# An antibody Fv against a Bacillus core-binding domain protein

The target was a core-binding (CB) domain-containing protein from Bacillus.

Target sequence: MDFKTWLKNEGKREQTIQVYVRSVRQFMEWLQISHERNWNPNEISAKVIHEWIHHMQTIEKVAKPTINKRIASLKVYWSYLIEQRIAIYDPTKKIKIKRISRLEDTPRWLNDMEQVKLLNLIRREENEWKRKRNMAMVRLMLQAGLRISEVVNLEI

Starting Fv, numbered sequentially along each chain: VH: QVQLVQSGAEVKKPGASVKVSCKASGYIFEPLIIHWVRQAPGQGLEWVGWINLDYNNTFYAQKFRGRVTMTRDTSISTAYMELSRLRSDDTAVYYCARYVLPDDDGGGWLDPWGRGTLVTVSS VL: QAVLTQPPSVSGAPGQRVTISCTGSSSNTVNFKYIHWYQQLPGTAPKLLIYENNKRPSGVPDRFSGSKSGTSASLAITGLQAEDEADYYCQSFGVNLLITVFGGGTQLTVL

Computed backbone of the complex, before any changes:
Amino acid sequence: MDFKTWLKNEGKREQTIQVYVRSVRQFMEWLQISHERNWNPNEISAKVIHEWIHHMQTIEKVAKPTINKRIASLKVYWSYLIEQRIAIYDPTKKIKIKRISRLEDTPRWLNDMEQVKLLNLIRREENEWKRKRNMAMVRLMLQAGLRISEVVNLEI
Amino acid sequence: QVQLVQSGAEVKKPGASVKVSCKASGYIFEPLIIHWVRQAPGQGLEWVGWINLDYNNTFYAQKFRGRVTMTRDTSISTAYMELSRLRSDDTAVYYCARYVLPDDDGGGWLDPWGRGTLVTVSS
Amino acid sequence: QAVLTQPPSVSGAPGQRVTISCTGSSSNTVNFKYIHWYQQLPGTAPKLLIYENNKRPSGVPDRFSGSKSGTSASLAITGLQAEDEADYYCQSFGVNLLITVFGGGTQLTVL
């Protein structure tokens, strides 16, 4: 059973499936470029994954939320490989997703000062279209009672 | 400083089954992967398969598929190997050994080994 | 089939140097990145002797050494001693690392 079909059977929505499949493809493409050979999953160590993370940070300059999403996608991929008896172990198990905000560990709404600070940062955006878009999105999320981590990680 | 303690010797008749245990003790780094390797009298080492106790996934040598089952009990850090439909040529010492993961993209090694469990199959 | 071939036996006098070869059938069937070696003294379980081609675990004397070239690996023992009389096995994997492969073993006799 391939990974995409496995994700459908796990009840994942199509948008989530596309994110996972794309992230795994990006990793496999990086492996192919970096080492110029076919890789067996059991040859992939935590060290190799840390090299990919470093490459994304320093060469591609990928944003931290995107890196975290790609790491999470690899963790799901190795769960699939283990269930399919393709992988012996999970090299992603001890790889930590760097925190964006401590508020993700303590579910709460933004206090008044945090809201003012967030809105002031948005007001400093010089591009009028981006500023209006970001202001509208943040106000909608704050009115809906979303956590600060959901607001901070918002991307189009 | 992991130690592997195996169950005692077994004597079986052809057609029976045997279940050998391997208990890991001491400081255990994850993942705990146990290989089973047998050695018939006067013969070399023959790989039977492995089990990852953390994920309960297994892989068996082709020769033993359909006759071997590897299981675990994580509450006591114990791996089991059961071999069914025993034949006289299954007489061997059955070792368990811990698979040590390498730091890089190579294959790991086996350290430590249990002392072995003699299984004798005779009519 | 993934195969590691060792000579059935080697011998040497005390103080001599001996080598034990371990040859893969092809790189298409054996993952020859790392070869590991085990010593099995009479009546005992195998014990790790050399890992990752040439590394010694703590407690293994430096007169034991390993090397690898292509699909051939070698265990060398210098200053041969009576207690070195044992069986020696090399080990690696099939190409996908799911299957473990042992060499046939080499019986070392100390004259």

All structures were computed, and each outcome came from comparing predicted interfaces rather than from measurement.

## The heavy chain loops at target Ile88 and Tyr89

The first trial made heavy L101I in CDR-H3, where the leucine lay against target Tyr89. The mutation was predicted to be beneficial, and this variant became the working design. Heavy Ile101 met the same tyrosine, so the gain involved no new partner. Isoleucine branches closer to the backbone than leucine, and may have fitted the ring better or steadied the loop.

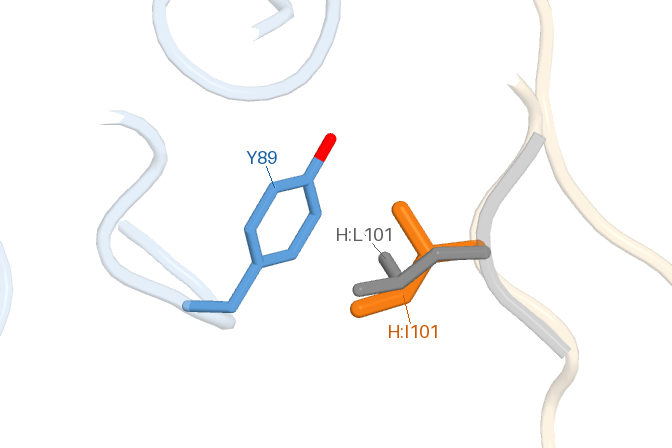
Heavy L101I beside target Tyr89, with the old side chain in gray, the new one in orange and the target in blue. These views use one predicted model apiece and draw its polar contacts as dashes; the text goes by what most predictions agree on, which may be fewer bonds.

Heavy N57K changed a CDR-H2 asparagine that rested on target Ile82 and hydrogen bonded to the target backbone at Ala87 and Ile88. The modelled interaction became far weaker, and the asparagine was kept. The lysine variant could not be placed on the target with confidence, leaving its contacts unknown. A short amide can both donate and accept hydrogen bonds, an arrangement that a long, charged lysine probably could not reproduce.

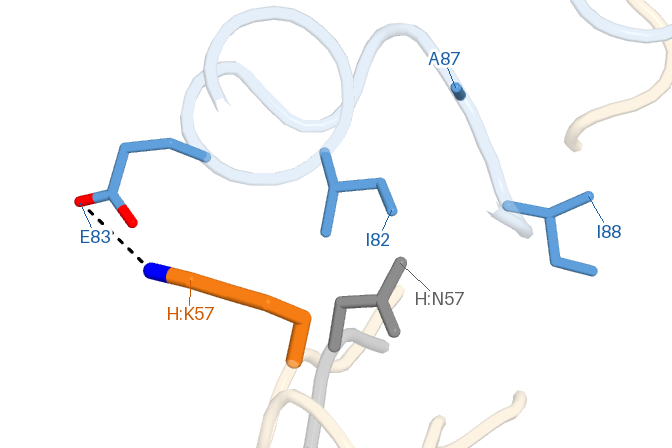
Heavy N57K with target Ile82, Glu83, Ala87 and Ile88.

In CDR-H3, heavy D105G removed an aspartate side chain that lay against target Glu43. Predicted affinity was higher, and the mutation joined the working design. The glycine only grazed target Glu43, Ser45 and Tyr89, while heavy Asn57 lost its contact with target Ile82. Taking one carboxylate away from another may have relieved repulsion, and glycine may also have let the loop settle more easily.

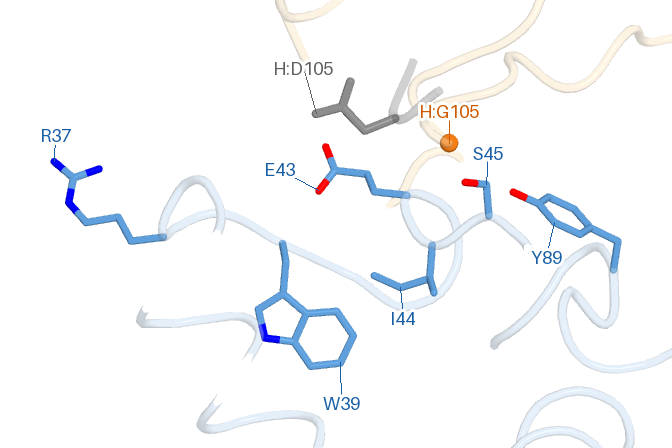
Heavy D105G among target Arg37, Trp39, Glu43, Ile44, Ser45 and Tyr89.

The next trial, heavy F29Q, replaced a CDR-H1 phenylalanine that had no persistent contact with the target. It was predicted to be neutral and was not carried forward. The glutamine found no lasting partner either, which suggested that this side chain had little part in recognition.

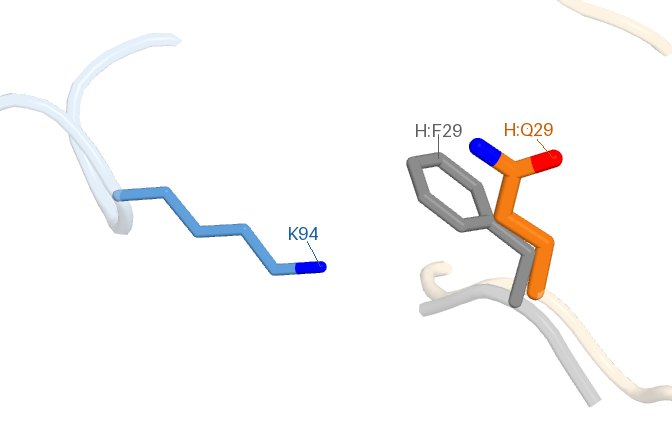
Heavy F29Q shown with target Lys94.

## CDR-L3 and CDR-H2 at target Asn42 and Asp90

Light N96L altered a CDR-L3 residue whose backbone hydrogen bonded to target Asn42. The mutation was predicted to destabilize the complex and was set aside. Light Leu96 made the same bond, so the contacts did not explain the loss. Asparagine readily adopts turn conformations that are less favorable for leucine, and the loop may have relied on this.

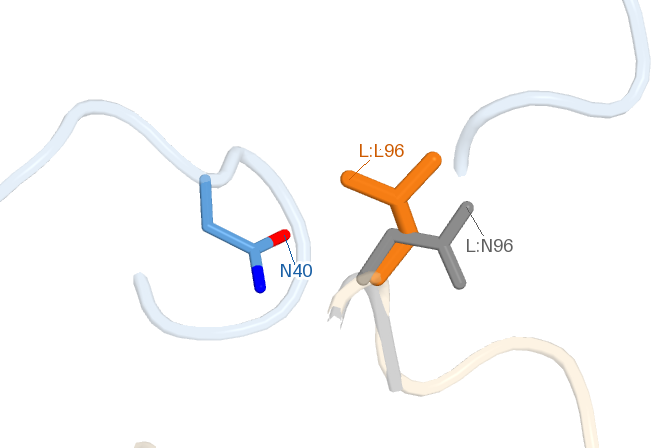
Light N96L shown with target Asn40.

Heavy Y55H exchanged one ring for another in CDR-H2, where the tyrosine leaned on target Ile82 and Asp90. The variant was inferior by the score, and the tyrosine stayed. Histidine kept the contact with target Ile82 but not with Asp90, and heavy Asp54 gained a salt bridge to target Lys93. The imidazole may have suited this patch poorly, at a cost that the new ion pair did not cover.

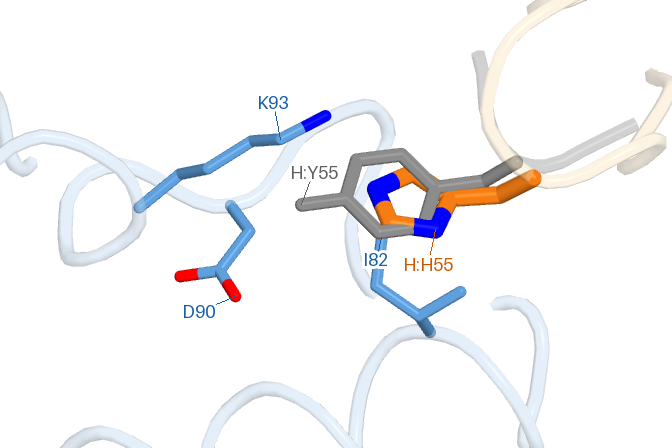
Heavy Y55H with target Ile82, Asp90 and Lys93.

## The CDR3 loops along target Asn40 to Lys47

One trial combined heavy D103E in CDR-H3 with light V95T in CDR-L3. Both original residues made hydrogen bonds through their backbones, heavy Asp103 to target Ser45 and light Val95 to target Asn40. Predicted affinity was far higher, and both mutations entered the working design.

Heavy Glu103 kept the bond to target Ser45 and also reached target Lys47, whereas light Thr95 only brushed target Asn40. Salt bridges formed from heavy Asp104 to target Lys47 and from heavy Asp54 to target Lys93. Heavy Gly106 gained a hydrogen bond between its backbone and that of target Glu43, while light Asn31 lost its bond to that glutamate. The longer acidic side chain may have helped seat CDR-H3 against the target, but neither mutation was tried alone, so the gain could be assigned only to the pair.

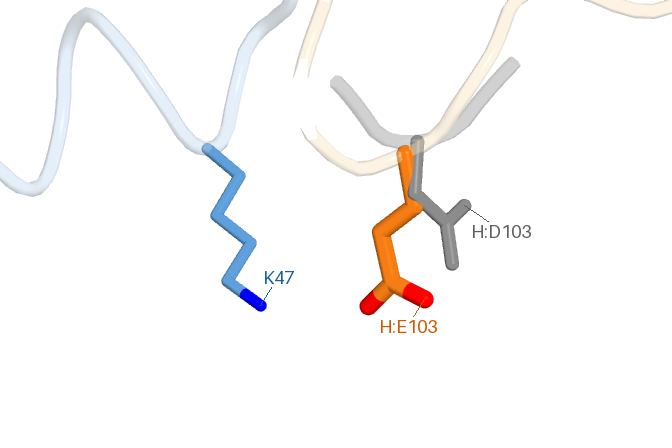
Heavy D103E beside target Lys47.

## The heavy chain across target Ile82 to Lys94

Heavy Y55H was then paired with heavy N57Y. In the working design, heavy Tyr55 touched target Ile82 and Asp90, and heavy Asn57 bonded to the backbone of target Ala87 and Ile88. Together the mutations were predicted to be deleterious, and neither was kept. Heavy His55 made only glancing contact with the tyrosine's former partners, and heavy Tyr57 lay on target Ile82 without the backbone bonds. Losing those bonds plausibly carried a cost, although the histidine had been unfavorable alone and the effects could not be separated.

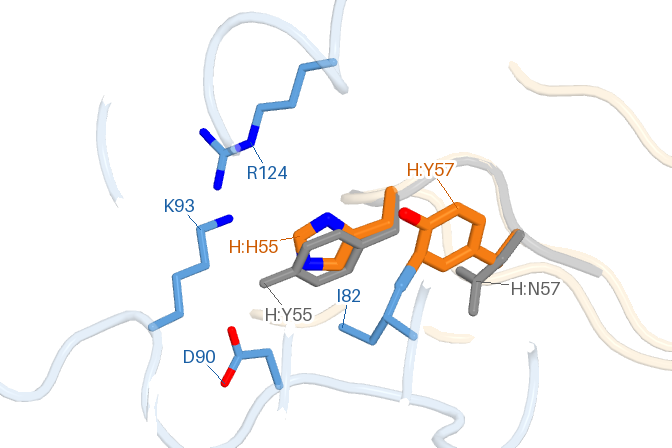
Heavy Y55H and N57Y with target Ile82, Asp90, Lys93 and Arg124, the old binder overlaid on the new pose.

Heavy W50R put arginine in place of a CDR-H2 tryptophan that sat against target Ile88. This was predicted to destabilize the complex greatly, and the working design was unchanged. The arginine still touched target Ile88, but heavy Asn57 lost its bond to the backbone of target Ala87, while heavy Asp104 gained packing against target Lys47. A flexible, charged side chain was probably a poor substitute for a broad indole beside a hydrophobic residue.

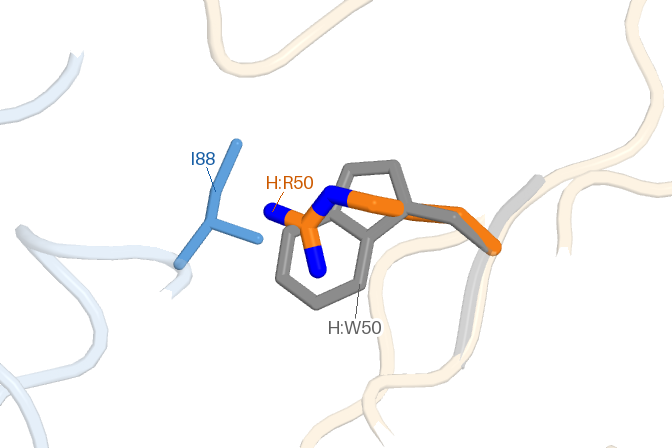
Heavy W50R at target Ile88, the old binder overlaid on the new pose.

Heavy I101P returned to the CDR-H3 position that contacted target Tyr89. Predicted affinity was much lower, so the isoleucine remained. Although proline still met the tyrosine, the salt bridges of heavy Asp54 and Asp104 disappeared, as did the backbone bond between heavy Gly106 and target Glu43. Light Asn31 regained its bond to target Glu43, and the backbones of light Thr95 and Asn96 bonded to target Asn40. Proline restricts the backbone and lacks an amide hydrogen, so it may have reshaped CDR-H3 and shifted how the Fv sat.

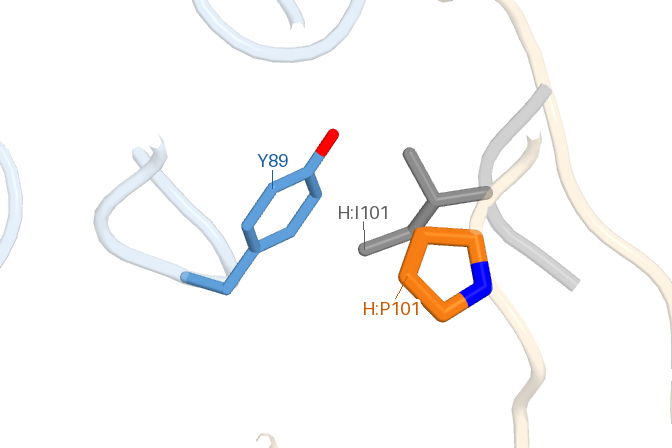
Heavy I101P beside target Tyr89.

Heavy T58P placed a proline in CDR-H2, at a residue whose backbone hydrogen bonded to target Arg85. The modelled interaction was about as strong as before, and the threonine was retained. The bond to target Arg85 survived, though heavy Tyr55 lost contact with target Asp90 and heavy Asn57 lost its bond to target Ala87. The backbone here apparently could accommodate proline while still making its own contact.

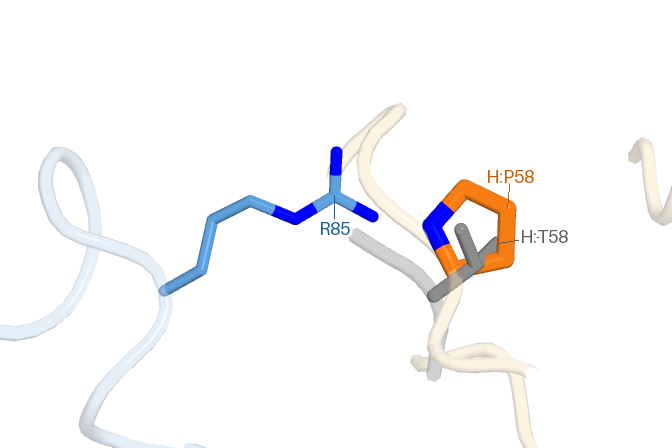
Heavy T58P beside target Arg85.

Another trial joined heavy E30D in CDR-H1 to heavy I101L in CDR-H3. The glutamate had formed a salt bridge with target Lys93, and the isoleucine had rested on target Tyr89. The pair was predicted to be neutral and was not adopted.

The shorter heavy Asp30 gave up the salt bridge and touched target Lys94, while heavy Leu101 stayed on the tyrosine. Heavy Asp104 gained packing against target Lys47. Target Arg37 lost a hydrogen bond from light Tyr34, but also its closeness to the like charge of light Lys33. Since isoleucine had earlier been favored over leucine, opposing effects may have cancelled, or that preference may have faded in the altered loop.

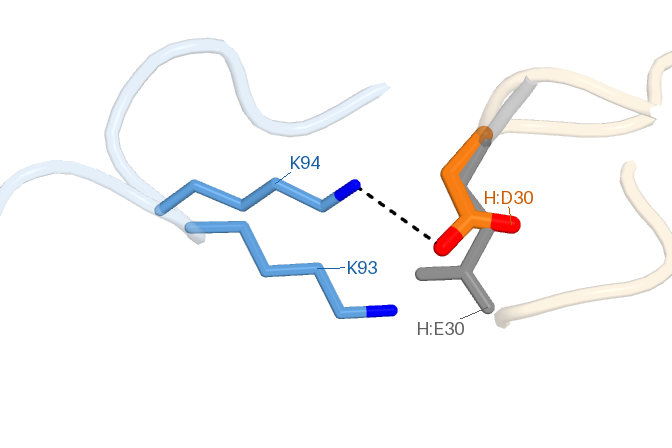
Heavy E30D with target Lys93 and Lys94.

Heavy Y55S removed the CDR-H2 ring that lay against target Ile82 and Asp90. Predicted affinity was essentially unchanged, and the working design kept its tyrosine. Serine scarcely reached target Ile82. Heavy Asn57 gained a bond to the target backbone at Ile82 and lost the one at Ala87, and heavy Asp104 came near the like charge of target Glu51. Because serine was tolerated, reduced packing alone could not account for the histidine result. A small residue may have left room for the neighboring asparagine to compensate.

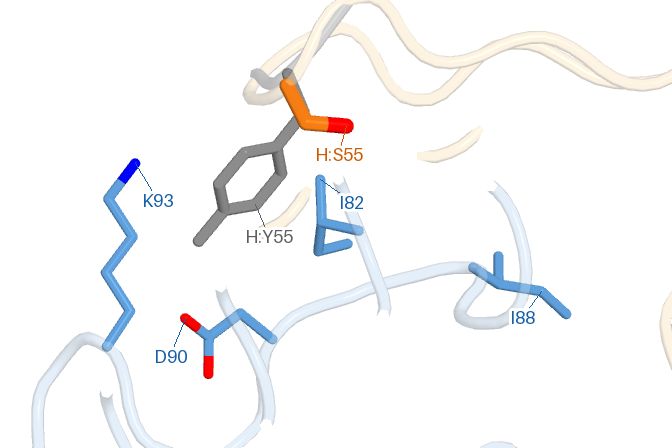
Heavy Y55S with target Ile82, Ile88, Asp90 and Lys93.

## Contacts with target Asn42 and Ile88

Light N96F introduced an aromatic ring where the CDR-L3 backbone bonded to target Asn42. The variant was far inferior by the score and was discarded. That bond again persisted, although light Tyr34 lost its hydrogen bond to target Arg37. With leucine and phenylalanine both unfavorable, the position seemed to prefer a small polar residue, perhaps for loop shape or solvation.

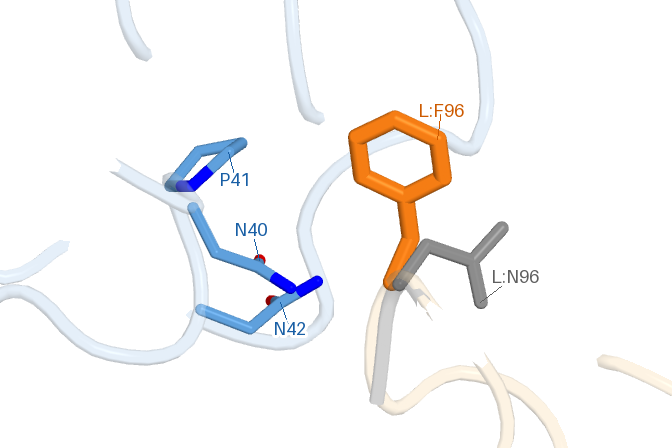
Light N96F with target Asn40, Pro41 and Asn42.

Heavy W50G stripped away the CDR-H2 indole that contacted target Ile88. The mutation was predicted to be strongly deleterious, and the tryptophan stayed. Glycine made no lasting contact with the target. Heavy Phe59 came to rest on target Ile88, and light Lys33 lost a salt bridge to target Glu43. Taken with the arginine variant, this suggested that the site needed both bulk and a largely nonpolar surface.

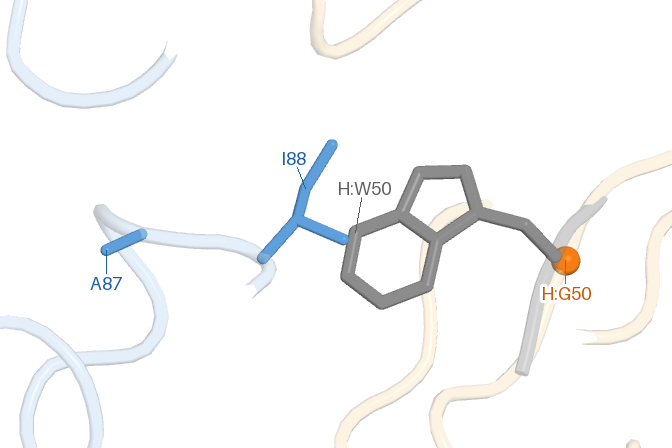
Heavy W50G with target Ala87 and Ile88.

## The interface as a whole

The best design of the series carried heavy L101I, D103E and D105G together with light V95T. Its interface was modelled with confidence, and its predicted affinity was far higher than that of the starting Fv.

Final sequence: VH: QVQLVQSGAEVKKPGASVKVSCKASGYIFEPLIIHWVRQAPGQGLEWVGWINLDYNNTFYAQKFRGRVTMTRDTSISTAYMELSRLRSDDTAVYYCARYVIPEDGGGGWLDPWGRGTLVTVSS VL: QAVLTQPPSVSGAPGQRVTISCTGSSSNTVNFKYIHWYQQLPGTAPKLLIYENNKRPSGVPDRFSGSKSGTSASLAITGLQAEDEADYYCQSFGTNLLITVFGGGTQLTVL

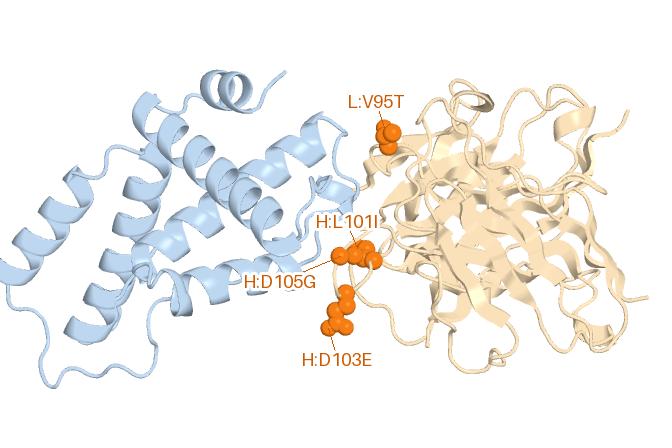
The final complex, with the target in pale blue, the binder in pale orange and the side chains that differ from the start as orange spheres.

The predictions favored a binder that covered target Ile88 and Tyr89 with hydrophobic side chains: a large aromatic at heavy Trp50 and a branched aliphatic at heavy Ile101, with heavy Ile33 alongside. Next to this patch they favored a short amide at heavy Asn57, able to bond to the target backbone. At light Asn96 they also favored the small polar residue, even though its contact ran through the backbone.

Around these positions, the preferred design set acidic residues against target lysines, with heavy Glu103 and Asp104 at Lys47 and heavy Glu30 and Asp54 at Lys93, although no trial isolated their contributions. Near the acidic target Glu43, glycine was favored over aspartate at heavy position 105. Heavy positions 29, 55 and 58 tolerated glutamine, serine and proline, respectively.

The changes to avoid, by these predictions, were arginine or glycine at heavy 50, histidine at heavy 55, lysine and possibly tyrosine at heavy 57, proline at heavy 101, and bulky hydrophobic residues at light 96.